Nanobody substitutions against an allene oxide cyclase barrel-like protein

A tyrosine on one strand of the target meets both the loops and the framework of the starting nanobody. The target is an allene oxide cyclase barrel-like domain-containing protein from Micromonosporaceae, possibly a single domain of it. All structures and outcomes here are computed, and none has been checked by experiment.

Target sequence: MIVIGGATTAVLGGSAASAFPAGHHHRRCSVTTDLTDRSQLTKHDGREPGTSDGDSVVFHDDVYNTAGEIAFTGEGTVLVYTSPQDGQLWEWLTITLQMPSGGTLFGHSTFAIADAIAGNPQTIPVVGTTGDMLGKKGTMKWSLVGYDGPNLSIFDVTATICG

Starting nanobody: QVQLQESGGGLVQAGGSLRLSCAASGSISRYPLMGWYRQAPGKEREFVAAIARNGRAFYADSVKGRFTISRDNAKNTVYLQMNSLKPEDTAVYYCAVGDYWGIDGDYWGQGTQVTVSS

Here is the predicted structure of the unmutated complex.
């Protein structure tokens, strides 16, 4: 029997656990912290200068570990849109990540640009698509921390890959 | 279009301080960042500092702890307080605007000279 937060709710014995036999846990996760992304904007198409509704962006990420070695790279695209829920500019983002071991992962997320600039982490769910990543799932958490030249942004990254 | 006007440069002895200002006008609302680049003779322009509308600041490693960027959103003006100046800080300093992906090199001011003597 598994009791989850909320003291007033009782789950009948076995109901939450009946779908998952005890001791048969299936995902092992690896968490890699202290990664640094150097994200290079490679194309920015828009009707107006700066950031506007309808802009499209292509970027390349080189993600480094603390030893200065490439941990993985990425190629991604963004569509900028105005969210009908809050009236703010958001990114519709996709990214393909390439591991040095040969495998790839795919990620997609949306987030408010203002949240990213404020330093709130942007969590991107990823799924393994080829090679040694096939069958794996995870998240990449990206936090904007700086800039280093025109069209180059710097992020702290935490990678969680399970499976 | 964005117009940028820098001021506050000059000659100062090493260890001294200067404060740069940049007033911006025009289509500023599309640029969440304002900031500074610098260029020494014979070198490429290098990022110095940027600041978001909410006051979050970003600095190049070479200036962290010595320079402070700030902004007055009502005046669309950004300031760079430069302390503990070194001869290697000698450069033309350019104000710029930028978006989430970085400071845009296409919207720079005319620059203001900072010269730090030994």
């Amino acid at each position: 029997m598994i009791v989850i937060g909320g003291a007033t709710t009782a789950v009948l014995g076995g109901s939450a656990a009946s779908a998952f036999p005890a001791g048969h846990h299936h995902r092992r996760c690896s968490v890699t912290t202290d990664l640094t992304d150097r994200s290079q904007l490679t194309k920015h198409d828009g009707r107006e200068p700066g950031t506007s509704d309808g802009d499209s962006v292509v970027f390349h990420d080189d993600v480094y570990n603390t030893a200065g070695e490439i941990a993985f790279t990425g190629e991604g695209t963004v569509l900028v849109y105005t969210s009908p829920q809050d009236g703010q500019l958001w990114e519709w983002l996709t990214i393909t990540l390439q591991m040095p071991s040969g495998g790839t992962l795919f990620g997609h997320s949306t987030f408010a640009i203002a949240d990213a600039i404020a330093g709130n982490p942007q969590t991107i769910p990823v799924v393994g698509t080829t090679g040694d990543m096939l069958g794996k799932k995870g998240t990449m958490k990206w936090s904007l921390v700086g800039y280093d030249g025109p069209n180059l942004s710097i992020f702290d990254v935490t990678a969680t890959i399970c499976g | 279009q964005v117009q940028l006007q820098e001021s506050g440069g000059g000659l100062v002895q090493a260890g001294g301080s200067l404060r740069l200002s940049c007033a911006a006008s025009g289509s500023i609302s599309r640029y969440p960042l304002m900031g500074w680049y610098r260029q020494a003779p014979g070198k490429e322009r290098e990022f110095v500092a940027a600041i978001a509308r909410n006051g979050r600041a970003f600095y190049a490693d070479s200036v962290k702890g010595r320079f402070t960027i700030s902004r007055d959103n009502a005046k669309n003006t950004v300031y760079l307080q430069m302390n503990s100046l070194k001869p290697e800080d000698t450069a033309v300093y350019y104000c710029a605007v930028g978006d989430y992906w970085g400071i845009d090199g296409d919207y720079w001011g005319q620059g203001t000279q900072v010269t730090v003597s030994s």

Numbering is sequential along each chain and follows no antibody scheme. That tyrosine is target Tyr147, and the site also includes a short helix around Ile117 and a loop from Glu48 to Ser52. Each variant makes one substitution in the working design, the best binder so far.

(1) In CDR2, binder Arg56 hydrogen-bonds to the backbone of target Ile117 and Leu144 and rests against Ala118. What does p.Arg56Phe do? The variant is predicted to bind worse and is set aside. The ring touches target Ala118 and Gly119 but has no donor for the backbone bonds, whose loss probably outweighs the new packing.

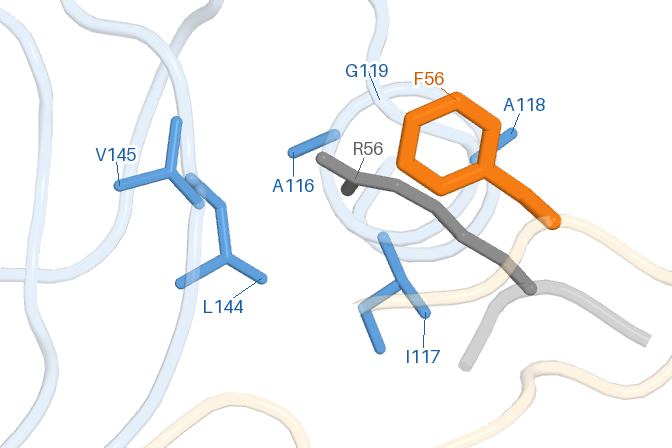
Close-up of p.Arg56Phe near target Ile117, Ala118, Gly119 and Leu144, with the old side chain gray, the new one orange and target residues blue. Each close-up shows one of several predicted models, with close polar atoms joined by dashes; the description keeps to bonds found in a majority of the models.

(2) Binder Tyr100 in CDR3 lies among target Glu91, Ile113, Ala116, Ile117, Leu144 and Phe155, with a backbone hydrogen bond to Tyr147. How does p.Tyr100Ser fare? The calculation strongly disfavors it, so tyrosine stays. Serine keeps the backbone bond, touches target Ile117 and hydrogen-bonds to Glu91, but most of the packing disappears. A small polar side chain seems a poor match for this largely hydrophobic pocket.

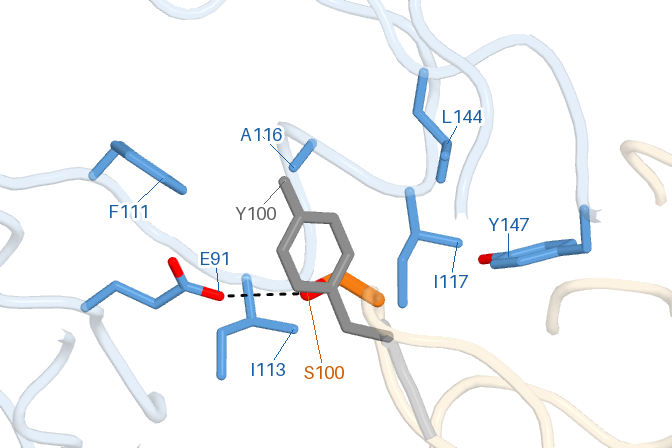
The p.Tyr100Ser substitution among target Glu91, Ile113, Ile117 and Tyr147.

(3) What happens with p.Phe58Arg, which replaces a CDR2 ring lying along the target strand from Leu144 to Tyr147? Predicted binding is worse, and the working design stands. Arginine touches target Val145 and forms a salt bridge with Asp156, while the nanobody shifts and binder Arg30 loses its bonds to target Glu48 and Thr51. The new charge pair apparently cannot make up for the ring's broad contact with the strand.

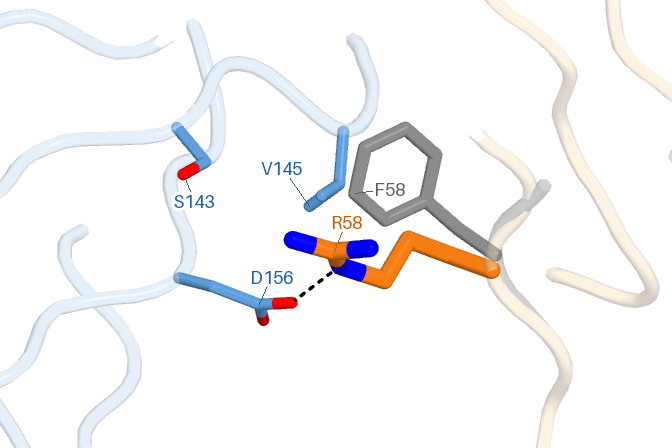
The p.Phe58Arg substitution near target Ser143, Val145 and Asp156, with the old binder laid onto the new pose.

(4) Binder Arg30 in CDR1 forms a salt bridge with target Glu48 and a backbone-to-backbone hydrogen bond with Thr51. What follows from p.Arg30Ser? The prediction is essentially unchanged, and arginine is retained. Serine gives up the salt bridge, keeps the bond to target Thr51 and adds one to the backbone of Pro49. Either the salt bridge contributes little or the new bond offsets its loss.

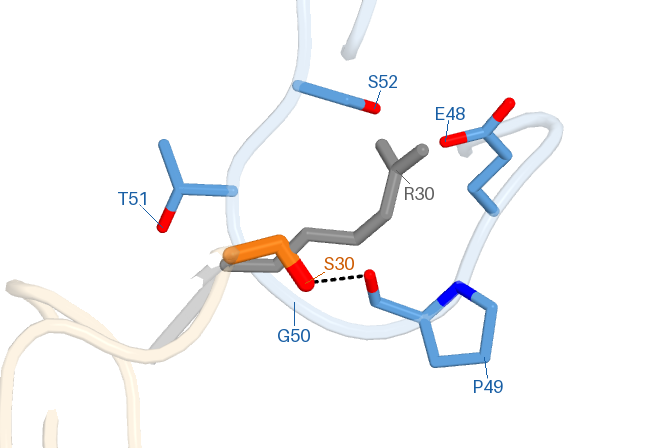
The p.Arg30Ser substitution beside the target loop from Glu48 to Ser52.

(5) Next along CDR1, binder Tyr31 leans on target Pro49 and Gly50 and hydrogen-bonds to the Gly50 backbone. How does p.Tyr31Phe compare? It is favored by the calculation and becomes the working design. The ring keeps its packing without the hydrogen bond, and binder Arg30 now settles against target Gly50 and Thr51. Removing the hydroxyl may let the two loops fit together more closely.

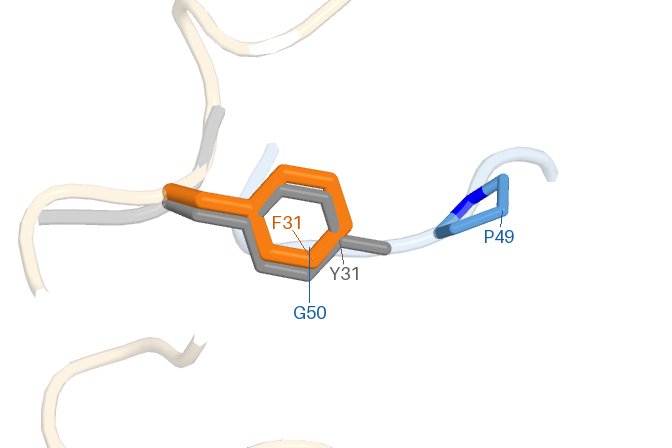
The p.Tyr31Phe substitution beside target Pro49 and Gly50.

(6) What comes of p.Leu33Arg, at a CDR1 position where leucine sits against target Tyr147? This variant is predicted to bind far worse and is dropped. Arginine still touches that tyrosine. Elsewhere, binder Phe58 loses target Leu144 and binder Arg30 loses its packing against target Thr51, while CDR3 gains backbone bonds. These mixed changes do not explain so large a decline, though partly burying a charge could contribute.

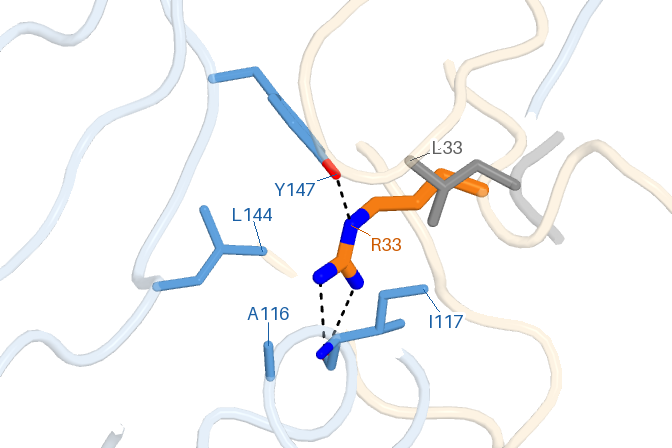
The p.Leu33Arg substitution near target Ile117, Leu144 and Tyr147.

(7) Binder Phe58 still spans target Leu144 to Tyr147. What is the effect of p.Phe58His? It is heavily disfavored by the calculation, and phenylalanine remains. Histidine reaches only target Val145, the binder changes position, and its Arg30 parts from target Glu48 and Gly50. An aromatic ring alone appears insufficient, since this smaller, more polar one covers little of the strand.

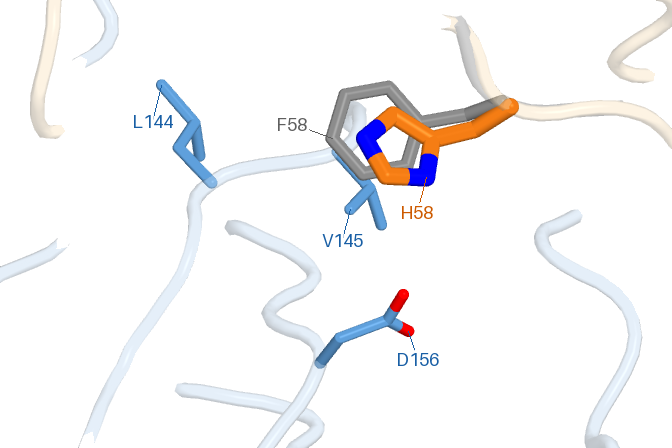
The p.Phe58His substitution near target Leu144, Val145 and Asp156, with the old binder laid onto the new pose.

(8) How does p.Arg56Lys turn out, at the binder arginine that bonds to the backbone of target Ile117 and Leu144 and touches Ala118? The calculation disfavors it, leaving arginine in place. Lysine keeps the contact with target Ala118 but makes neither hydrogen bond, and extra CDR3 contacts do not compensate. Together with the phenylalanine variant, this suggests that the position needs more than positive charge: arginine's branched guanidinium group can bridge separate stretches of backbone.

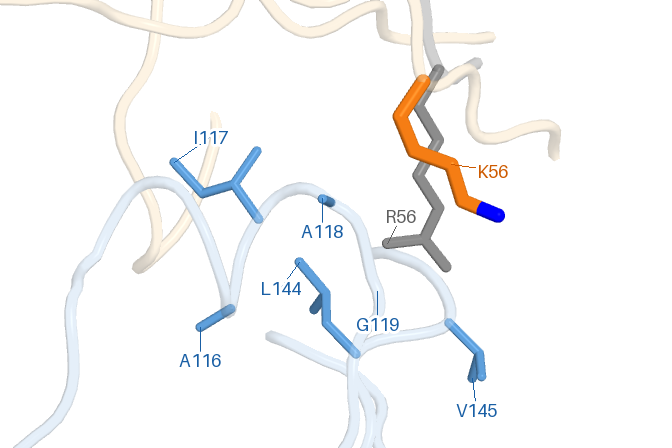
The p.Arg56Lys substitution near target Ile117, Ala118 and Leu144.

(9) Binder Gly105 in CDR3 only grazes target Pro150. What does p.Gly105Ser bring? Predicted binding stays about level, and the substitution is not carried forward. Serine makes no lasting contact with the target, so this position probably lies too far toward the edge for a small side chain to matter.

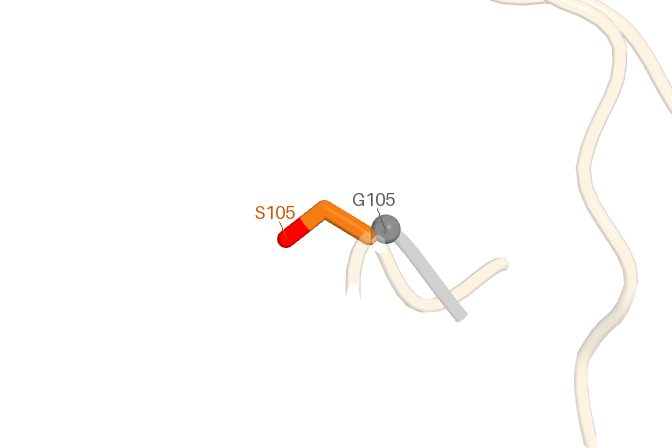
The p.Gly105Ser substitution, with no target residue close enough to be drawn.

(10) What about p.Phe58Leu, which puts a branched aliphatic group where the binder's ring covers target Leu144 to Tyr147? The variant is predicted to bind worse and is not kept. Leucine holds on to target Leu144 and Val145 but misses Gly146 and Tyr147. As arginine and histidine also cover less of the strand, the likely preference is for a broad, flat, nonpolar surface.

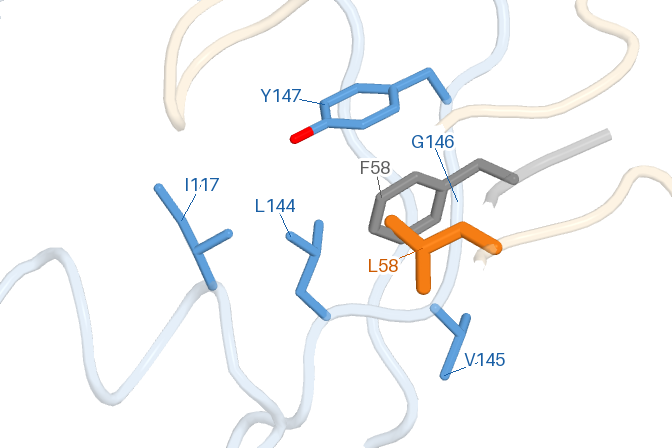
The p.Phe58Leu substitution beside target Ile117 and the strand from Leu144 to Tyr147.

(11) At the end of CDR3, binder Tyr107 rests on target Pro49. Where does p.Tyr107Val leave the design? The calculation finds little difference, and tyrosine stays. The shorter valine makes only glancing contact with that proline, which suggests that this piece of packing adds little.

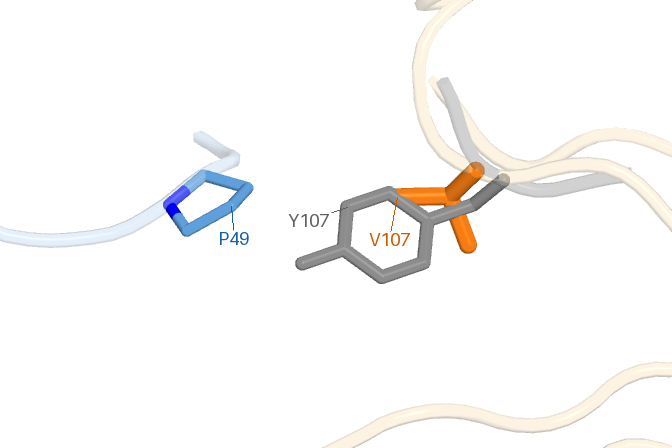
The p.Tyr107Val substitution beside target Pro49.

(12) In the working design, binder Tyr100 contacts target Ile113, Ala116, Ile117, Leu144 and Phe155, and its backbone bonds to Tyr147. What results from p.Tyr100Leu? The two designs are predicted to bind about equally, so the working design is unchanged. Leucine loses target Leu144 and Phe155 but keeps the other contacts, and binder Phe47 picks up target Asp148. Given the serine result, hydrophobic bulk against the helix seems more important than the ring or its hydroxyl.

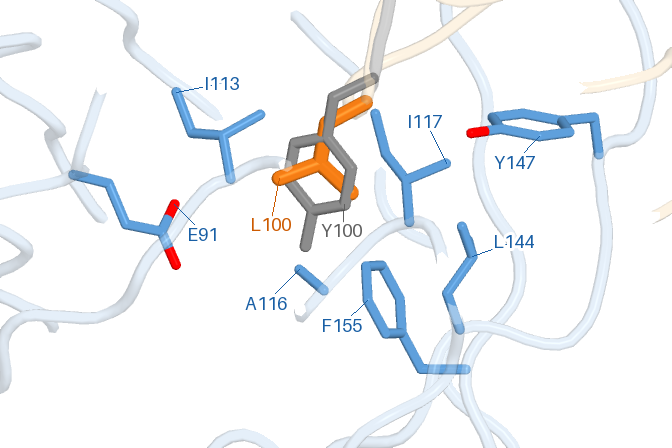
The p.Tyr100Leu substitution among target Ile113, Ala116, Ile117, Leu144 and Phe155.

(13) Binder Pro32 in CDR1 touches target Ile117. How does the design respond to p.Pro32Asp? It is predicted to bind better, and Asp32 joins Phe31 in the working design. Aspartate still touches target Ile117 and forms no salt bridge with the target. Farther away, binder Phe47 meets target Asp148, and binder Ile103 gains a backbone-to-backbone hydrogen bond with target Asn151. The local contacts do not explain the gain, although replacing a rigid proline may let the loops adjust.

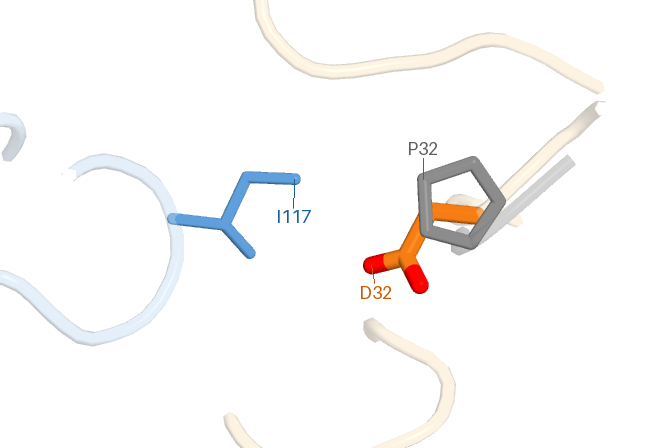
The p.Pro32Asp substitution beside target Ile117.

(14) Binder Arg30 now lies against target Glu48, Gly50, Thr51 and Ser52, with its salt bridge and backbone bond intact. What does the calculation make of p.Arg30His? It shows no clear preference, and arginine is kept. Histidine preserves the packing and the backbone bond to target Thr51 but lacks the salt bridge. With serine also tolerated, the charge pair looks dispensable.

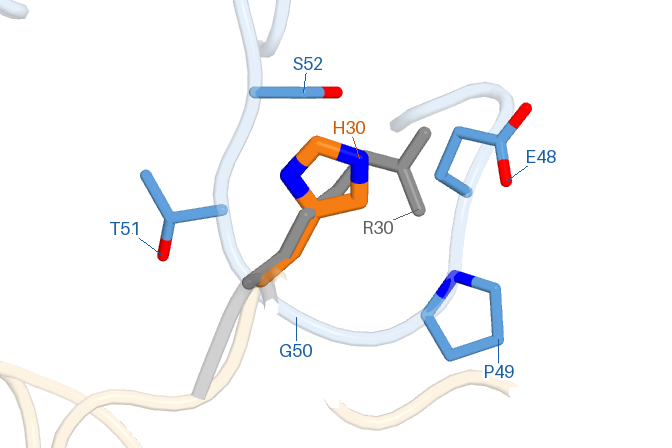
The p.Arg30His substitution beside the target loop from Glu48 to Ser52.

(15) Binder Tyr100 now sits among target Glu91, Phe111, Ile113, Ala116, Ile117, Leu144 and Phe155. What happens with p.Tyr100Asp? Predicted binding is much worse, and the variant is discarded. Aspartate keeps the backbone bond to target Tyr147 but packs against only Ile113 and Ile117, and it brings a negative charge close to Glu91. Binder Arg30 also loses its backbone bond to target Thr51. Charge repulsion probably adds to the cost of lost hydrophobic contact.

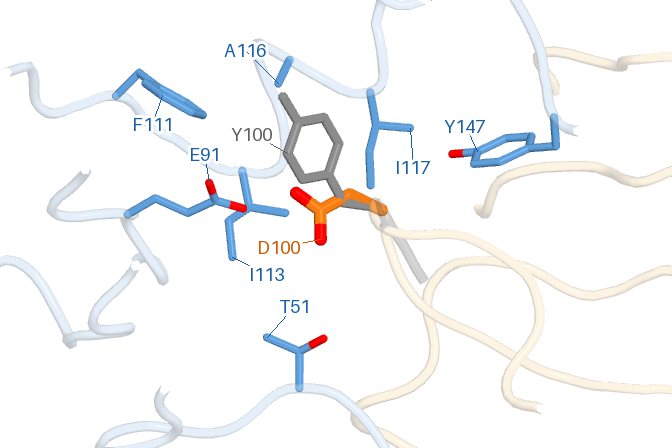
The p.Tyr100Asp substitution among target Glu91, Phe111, Ile113 and Ile117.

The best design overall is p.Tyr31Phe + p.Pro32Asp. It is predicted to bind far better than the starting nanobody, and its interface is modelled with confidence.

Final sequence: QVQLQESGGGLVQAGGSLRLSCAASGSISRFDLMGWYRQAPGKEREFVAAIARNGRAFYADSVKGRFTISRDNAKNTVYLQMNSLKPEDTAVYYCAVGDYWGIDGDYWGQGTQVTVSS

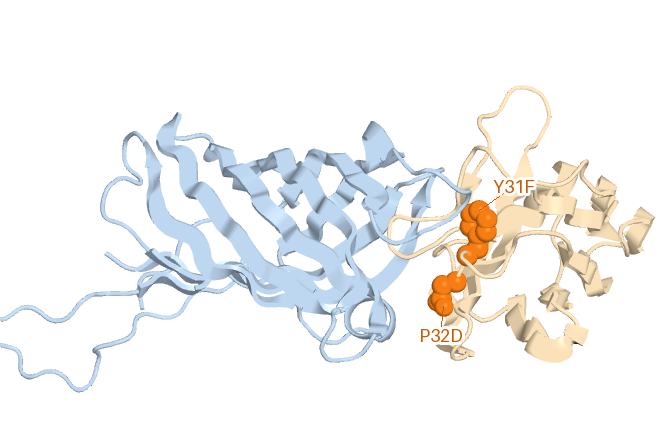
The whole final complex, with the target pale blue, the binder pale orange and the changed side chains, Phe31 and Asp32, as orange spheres.

What, then, does this target want from a binder? The predictions favor nonpolar packing supported by hydrogen bonds to the target's backbone. Binder position 100 calls for a sizable hydrophobic side chain, tyrosine or leucine, against the target helix. Binder position 58 does best with phenylalanine along the strand, 56 with arginine bridging helix and strand, and 33 with leucine against target Tyr147. Binder Trp101 is surrounded by target Leu41, His44, Thr51, Val57, Val80 and Glu91, and framework Tyr37 and Phe47 meet the target from Tyr147 to Pro150, but no variant tests their importance.

In CDR1, the calculation prefers phenylalanine to tyrosine at 31 and aspartate to proline at 32, while binder positions 30, 105 and 107 tolerate the substitutions tried. The predictions argue against small polar or acidic residues at 100, arginine at 33, side chains that cover less of the strand at 58, and replacements at 56 that give up the hydrogen bonds to the target's backbone.